# Mutating a helical minibinder against an Oligohymenophorea transmembrane protein

The binder covered a patch of strands and loops on its target, a transmembrane protein from Oligohymenophorea. That surface mixed aromatic and aliphatic side chains with several aspartates and a loop rich in glycine and proline.

Target sequence: MRKIAIILIACTVFCAANPQPESTENHQQVLAAGNTQTVLASCFTDQIGMRDNNLYAGNNYAELSINYLNKDFKALGGLPFGYKLQITYKGRSIIATKGDVGAGGPSHPKIDIHKKAAQALGINNCDNFLDQVQIQFIG

Starting binder, 77 residues: MSPARRRRLRYLFRKILLYAAILEKYDAQLARIMKAMAQAPSSEKEELRLKAIKVIKRARRRFKKLMKAIKEYNRLA

Predicted starting complex, target first:
Amino acid sequence: MRKIAIILIACTVFCAANPQPESTENHQQVLAAGNTQTVLASCFTDQIGMRDNNLYAGNNYAELSINYLNKDFKALGGLPFGYKLQITYKGRSIIATKGDVGAGGPSHPKIDIHKKAAQALGINNCDNFLDQVQIQFIG
Amino acid sequence: MSPARRRRLRYLFRKILLYAAILEKYDAQLARIMKAMAQAPSSEKEELRLKAIKVIKRARRRFKKLMKAIKEYNRLA
Repeated sequence: MRKIAIILIACTVFCAANPQPESTENHQQVLAAGNTQTVLASCFTDQIGMRDNNLYAGNNYAELSINYLNKDFKALGGLPFGYKLQITYKGRSIIATKGDVGAGGPSHPKIDIHKKAAQALGINNCDNFLDQVQIQFIG
Repeated sequence: MSPARRRRLRYLFRKILLYAAILEKYDAQLARIMKAMAQAPSSEKEELRLKAIKVIKRARRRFKKLMKAIKEYNRLA
């Protein structure tokens, strides 16, 4: 009778307590609570992403690689292009979409926030931005 | 395949290997800076942070060259 058994029971009760078909409000709250991470982020200013897309069209981020040699842009698990994150920094939040990929590594940031999206977060120093942000996996 | 196309593919392959090696060097540099920053007193962290940003920017630029070379290689191969 250990903490592991209690944790499993709580997880089971939590999962069972949400049996209804998804509603936008309840689904968003559950996802937000279960899918939050704090990650290191940098900022970039490119006009065009790797897929020849306009990075100033909307709020974009890049998922970075964890190994330069493998093109394994999986710092967040390998999100599809267009995947939405809620990014929160010092009390401001935005929804940003995956519009690019970029170089990373074990010591690198996990995401690169595009200048337009960073400005919406109150980040006015994109050229010198390197800090932790909170992300929520939206879809 | 034409001799010109074969020469271009060899050239691109050599550049891909070179750029990958340069990116590995930048990752090692960044790892050292991040370790030093974690151990540094608060008065020294800002200078180290700015150095880390410079390495990240160099890596970003080199990565774009690598991806461009890979894209052309795959188109010709």

The binder's first helix lay against target Y68, L69, S107 and H108. Its second ran from target N128 and L130, past F44 and D112, to M50 and K71. All structures, and all judgments of whether binding rose, fell or held, were computed rather than measured. Mutated positions below always belong to the binder.

## Step 1

The starting design received L to W at position 23, D to M at position 27 and R to M at position 49. L23 and D27 had rested on target Y68, while D27 hydrogen-bonded to target H108 and R49 to the backbone of target N128. Carrying these mutations, the binder was predicted to be far weaker than the start. No reliable pose emerged. Lost hydrogen bonds or crowding by tryptophan could have been responsible.

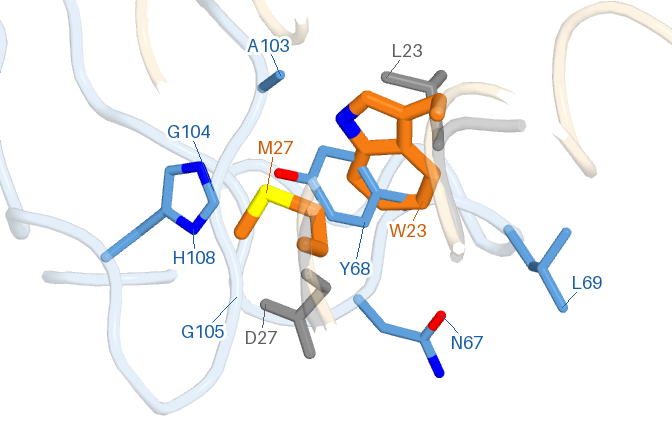
D to M at position 27 and L to W at position 23, overlaid on the earlier pose near target Y68 and H108, with old side chains gray, new ones orange and target residues blue. Dashes in these pictures mark polar contacts in a single prediction; some don't hold up in repeat predictions, and the text doesn't count them.

## Step 2

This step combined E to I at position 24, L to Q at position 30 and A to L at position 59. E24 had touched target L69, L30 target S107 and H108, and A59 target Y68. Afterward, the modelled binder held on more loosely than the start. I24 kept its contact and added a backbone hydrogen bond to target Y68. L59 met target H108, but Q30 only grazed that histidine and binder D27 lost its bond to it, so disturbance there probably outweighed the gains.

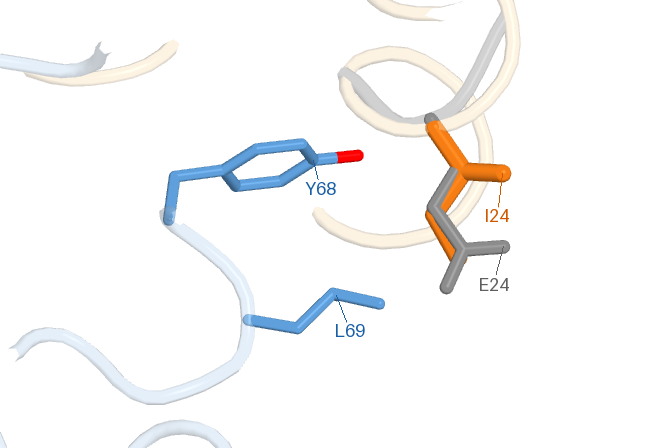
E to I at position 24, beside target Y68 and L69.

## Step 3

The mutations were M to R at position 34, L to E at position 50 and M to Y at position 67. M34 had skimmed target L40 and S107, L50 had touched target N128, and M67 had lain against target M50 and K71. The predicted effect on binding was strongly positive, and this variant became the current lead.

R34 hydrogen-bonded to the backbone of target S107, as binder D27 now did too. Y67 kept methionine's contacts and added target F73 and V101, while E50 had no stable partner. Better anchoring of the loop or broader packing could have helped, but this step did not separate them.

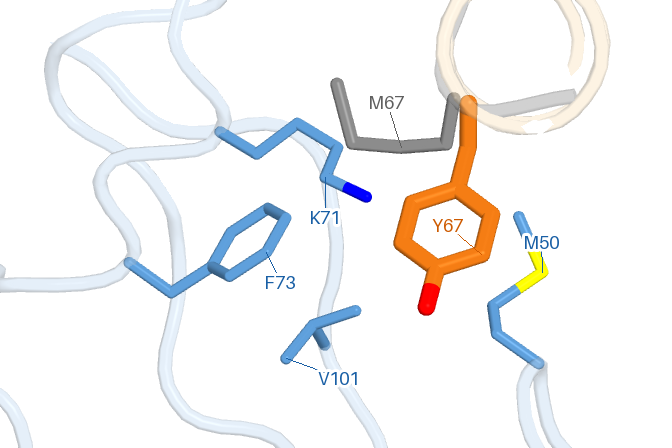
M to Y at position 67, among target M50, K71, F73 and V101.

## Step 4

R to P at position 10 came with R to K at position 60 and K to I at position 64. R10 had made no lasting contact. R60 had touched target F44 and formed salt bridges with target D46, D100 and D112, while K64 engaged target D46 and M50. With these mutations, the binder was expected to be much weaker than the current lead. The pose shifted and the salt bridges vanished. Lysine probably could not span the aspartates as arginine's broad guanidinium group had, though losing K64's charge or putting proline in a helix may also have hurt.

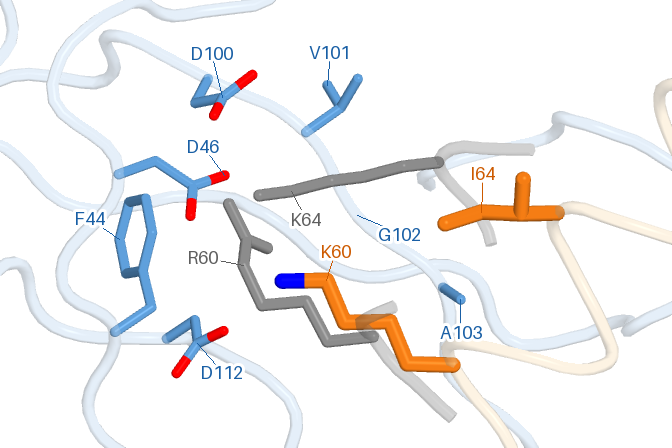
R to K at position 60 and K to I at position 64, near target F44, D46, D100 and D112.

## Step 5

This variant had A to S at position 20, F to Y at position 63 and Y to E at position 67. A20 had touched target L69, and the two rings had shared target M50, F73 and V101. After the changes, the computed grip was far looser than the current lead's. S20 kept its contact, Y63 retained only target F73 and A103, and E67 formed a salt bridge with target K71. That charge pair apparently could not replace the lost hydrophobic packing.

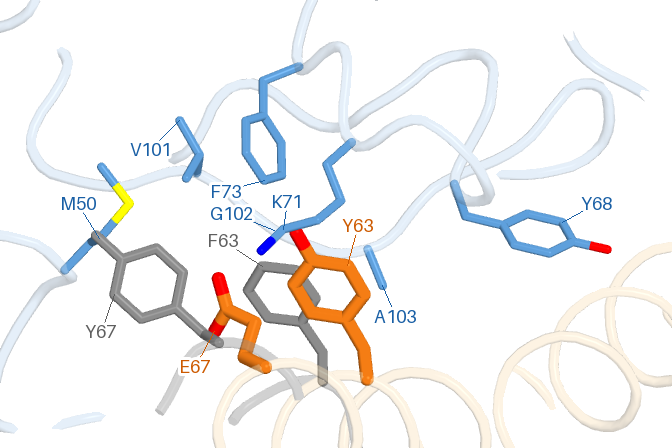
F to Y at position 63 and Y to E at position 67, near target M50, K71, F73 and A103.

## Step 6

R to P at position 34 accompanied Y to T at position 67 and Y to F at position 73. R34 had bonded to the target S107 backbone, Y67 had covered the patch around target M50, and binder Y73 had no stable contact. The computed effect on binding was strongly negative. The binder could not be placed with confidence. Proline, which lacks arginine's hydrogen-bond donors and strains helices, was a plausible cause, though not an isolated one.

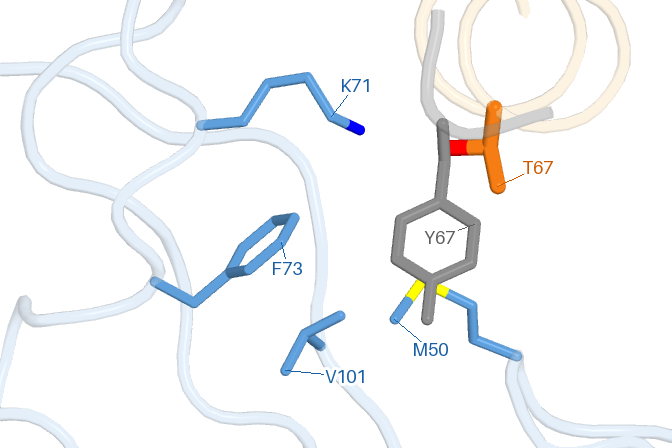
Y to T at position 67, facing target M50, K71, F73 and V101.

## Step 7

The mutations were F to L at position 13, E to I at position 24 and Y to M at position 67. F13 had lacked a steady partner, E24 had grazed target Y68, and Y67 had touched target M50, K71, F73 and V101. Carrying all three, the binder was predicted to be weaker than the current lead. I24 settled against target Y68, but M67 only brushed target F73. Either thinner packing or the isoleucine, also present in step 2, might have caused the decline.

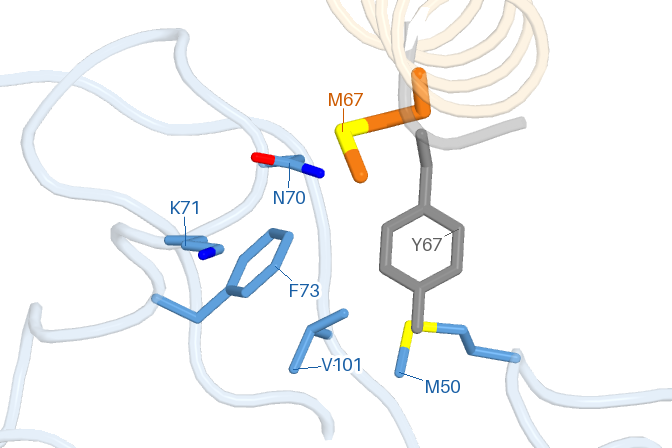
Y to M at position 67, near target M50, K71, F73 and V101.

## Step 8

This step made L to W at position 9, L to M at position 23 and L to N at position 30. L9 had no lasting contact, L23 had leaned on target Y68, and L30 on target S107 and H108. Afterward, the binder was expected to hold on far more loosely than the current lead. No dependable pose was available to explain why. Asparagine, polar and a poor helix former, may have been an unsuitable substitute for leucine.

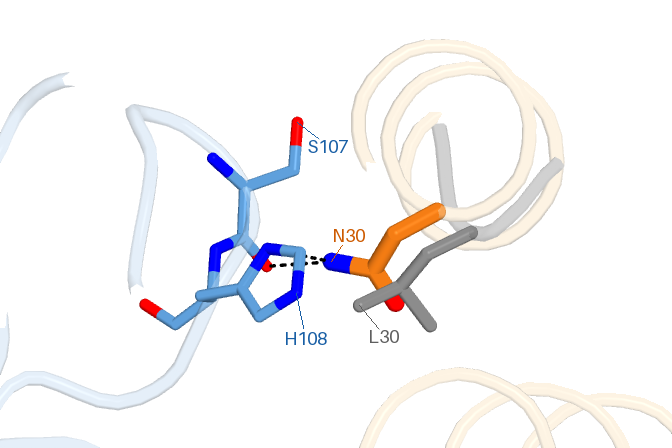
L to N at position 30, beside target S107 and H108.

## Step 9

F to M at position 13 joined L to H at position 30 and R to L at position 49. F13 had no steady partner, L30 had touched target S107 and H108, and R49 had bonded to the target N128 backbone. The modelled effect on binding was sharply negative. H30 bonded to the target S107 backbone while binder R34 lost its bond there, and L49 lay against target L130. Giving up both arginine hydrogen bonds probably cost more than the new contacts returned.

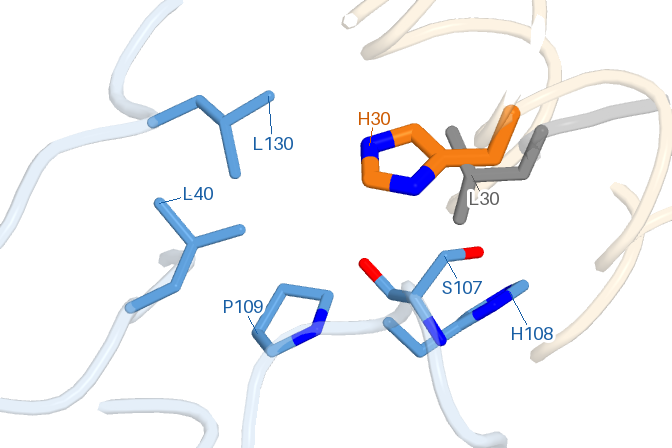
L to H at position 30, near target S107, H108 and P109.

## Step 10

The sole mutation was D to E at position 27. D27 had nestled against target G105, S107 and H108, hydrogen-bonding to the latter two. Carrying glutamate, the binder was predicted to be weaker than the current lead. E27 bonded to both and touched more of the loop, but binder F63 and L66 lost target Y68, and binder Y67 lost target V101. With the charge unchanged, the extra length probably unsettled packing along the other helix.

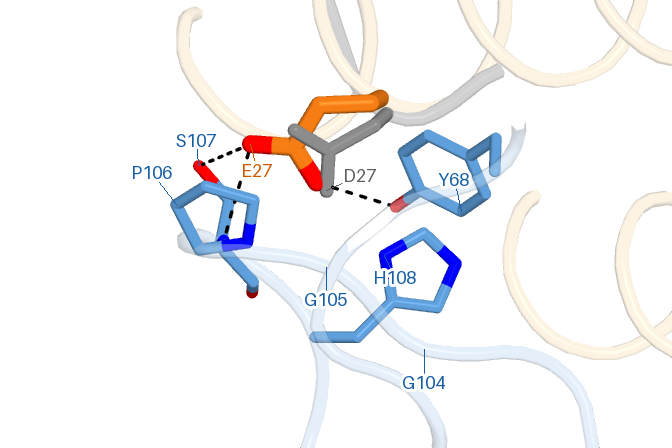
D to E at position 27, with target Y68 and G104 through H108.

## Step 11

A to E at position 20 replaced a small side chain that had touched target L69. After this mutation, the modelled binder held on much more loosely than the current lead. E20 kept that contact and gained a salt bridge with target K71, yet binder F63 lost target Y68 and V101. Accommodating a larger, charged residue seemed to compromise the fit elsewhere.

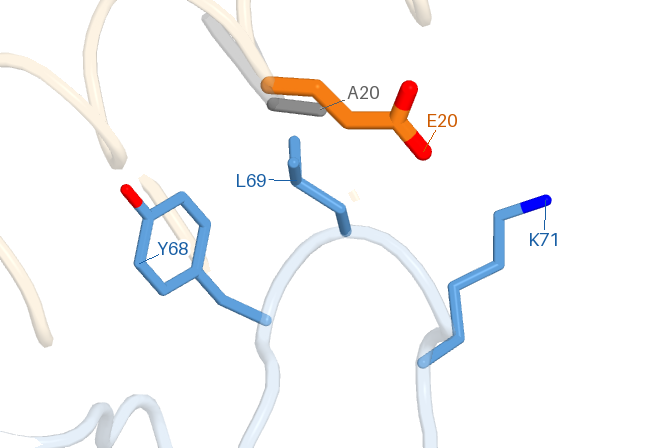
A to E at position 20, near target Y68, L69 and K71.

## Step 12

This variant combined F to R at position 13, Y to M at position 67 and I to M at position 70. F13 had no stable contact, Y67 had spanned the patch around target M50 and F73, and I70 had touched target K71. The predicted effect on binding was about neutral, and the current lead stayed. M67 rested on target F73 and M70 on target K71. Tyrosine at position 67 therefore appeared dispensable, at least in this combination.

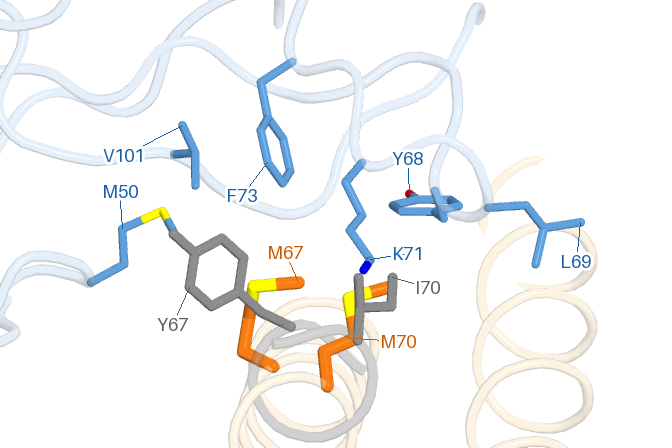
Y to M at position 67 and I to M at position 70, near target M50, K71 and F73.

## Step 13

R to I at position 34 was made alone. R34 had hydrogen-bonded to the backbone of target S107. With isoleucine, the binder was expected to be far weaker than the current lead. I34 only skimmed target L40 and S107, as the original methionine had, and several contacts on the second helix disappeared. This suggested that arginine's reach and hydrogen bond had contributed to the gain in step 3.

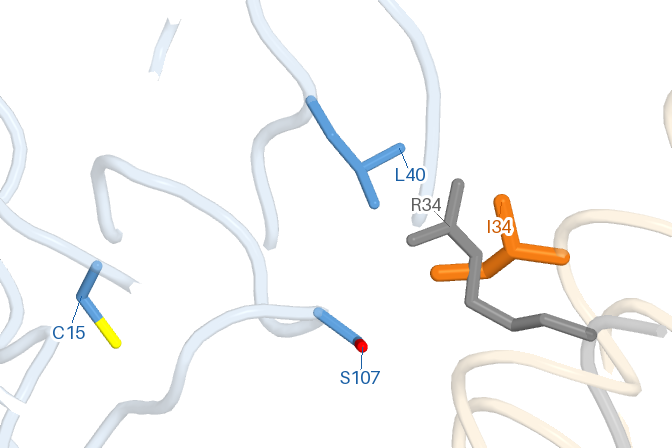
R to I at position 34, near target L40 and S107.

## Step 14

D to M at position 27 came with R to Y at position 60 and K to I at position 64. D27 had bonded to target S107 and H108, and the two basic residues had paired with target aspartates. After these mutations, the predicted hold was far looser than the current lead's. No trustworthy pose was found, plausibly because both helices had lost polar anchors at once.

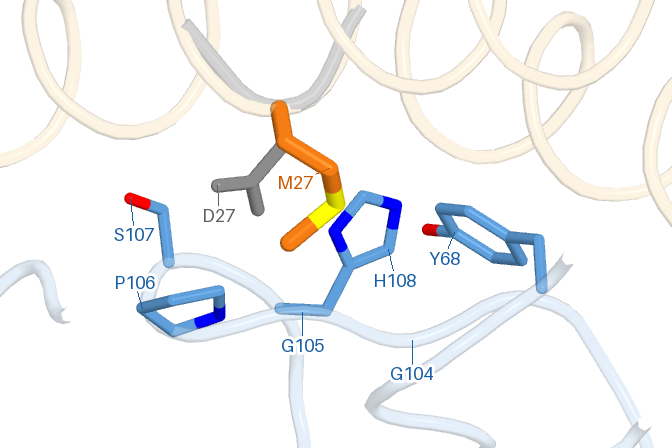
D to M at position 27, overlaid on the earlier pose near target Y68, S107 and H108.

## Step 15

A to G at position 31 removed a methyl group from a residue that had only grazed target S107. The computed effect on binding was positive, and this variant became the current lead. G31 itself still made little contact, but binder D27 gained backbone-mediated hydrogen bonds with target S107 and H108, and binder R34 reached target L40. Although glycine usually destabilizes helices, the extra room may have let the target loop settle closer.

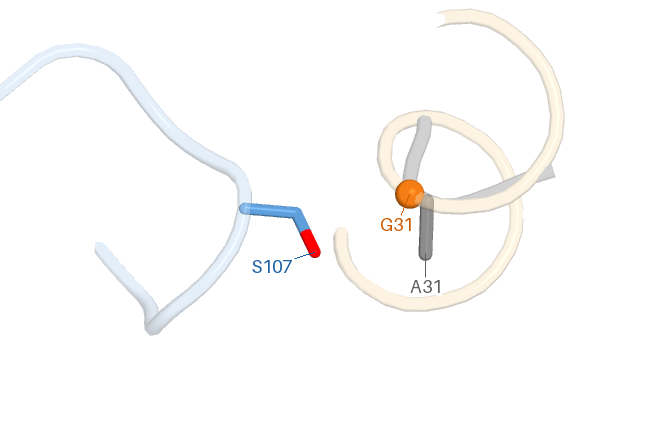
A to G at position 31, beside target S107.

## Step 16

The mutations were R to A at position 10, E to A at position 47 and L to Q at position 66. None of these residues had steadily touched the target in the current lead. Carrying them, the binder was predicted to bind about as well as that lead, which was retained. Q66 hydrogen-bonded to the backbone of target Y68, and neither alanine made stable contact. The new bond perhaps only repaid the cost of displacing water.

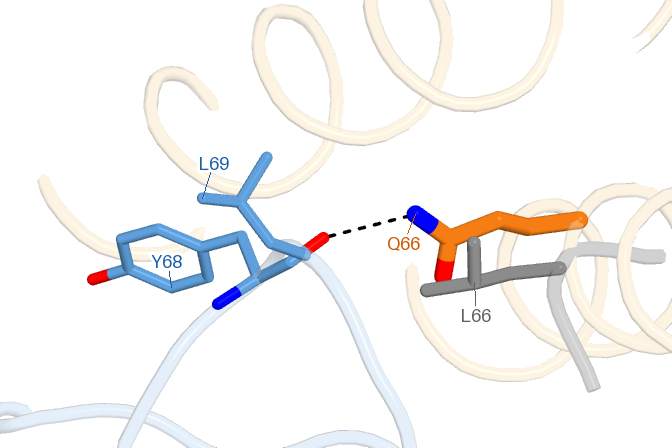
L to Q at position 66, near target Y68 and L69.

## Step 17

F to Y at position 63 added a hydroxyl to a ring that had lain on target V101, G102 and A103. Afterward, the modelled binder held on more loosely than the current lead. The pose shifted, and Y63 exchanged target V101 for M50. The polar hydroxyl was probably awkward to accommodate on this largely nonpolar patch.

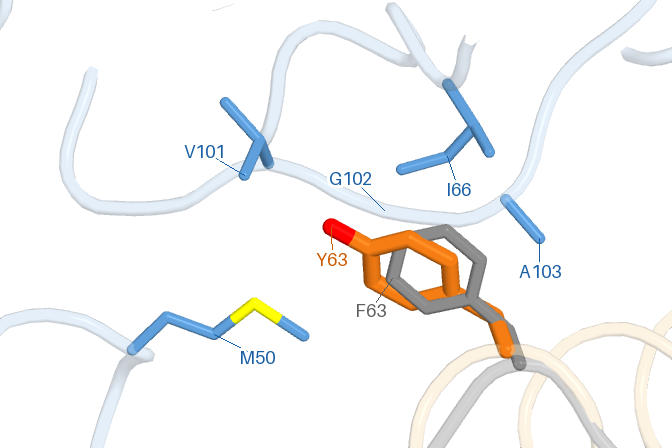
F to Y at position 63, among target M50, V101, G102 and A103.

## Step 18

A to W at position 20 enlarged a residue that had just brushed target Y68. The predicted effect on binding was negative relative to the current lead. W20 pressed against target Y68 and L69, and the pose moved. As with glutamate, a larger side chain here seemed to gain local contacts at the expense of the overall fit.

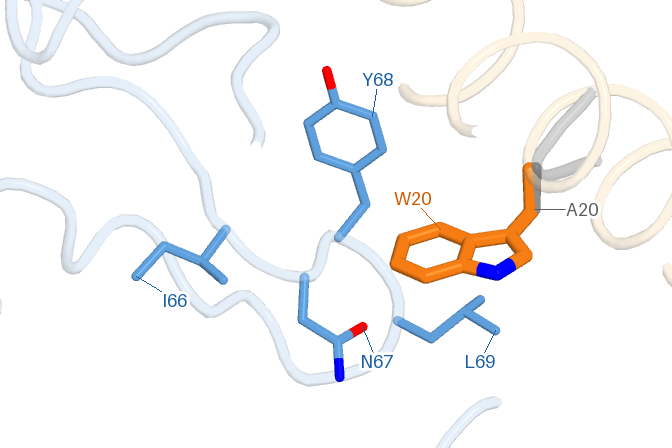
A to W at position 20, beside target Y68 and L69.

## The resulting design

The best design came from step 15 and was predicted to bind far better than the start, with a confidently modelled interface. It carried A to G at position 31, M to R at position 34, L to E at position 50 and M to Y at position 67.

Final sequence: MSPARRRRLRYLFRKILLYAAILEKYDAQLGRIRKAMAQAPSSEKEELREKAIKVIKRARRRFKKLYKAIKEYNRLA

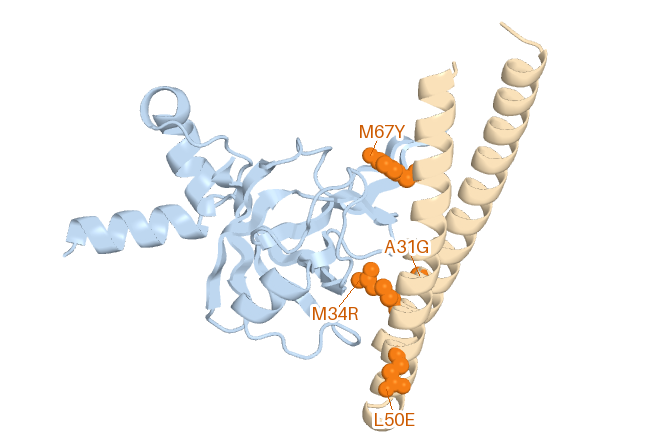
The final complex, with the target pale blue, the binder pale orange and side chains that differ from the start as orange spheres.

## What this target wanted from a binder

Against the target loop around S107 and H108, the predictions favored aspartate over glutamate at binder position 27, glycine over alanine at 31 and arginine over isoleucine at 34. They also preferred phenylalanine to tyrosine at 63, over target V101 to A103, and a small alanine at 20. Each preference was supported by a single mutation.

Combined mutations gave less direct support for leucines at 23 and 30, arginine at 49 against the target N128 backbone, and binder R60 and K64 facing the target aspartates. Position 67 suited tyrosine and, in one combination, methionine. Binder I53, I56 and K57 also contacted the target but were never varied.

The predictions argued against larger residues at 20 and, more tentatively, against helix prolines, polar replacements at 30 and removal of the charged anchors. An added salt bridge or hydrogen bond was not enough to improve predicted binding when existing contacts suffered.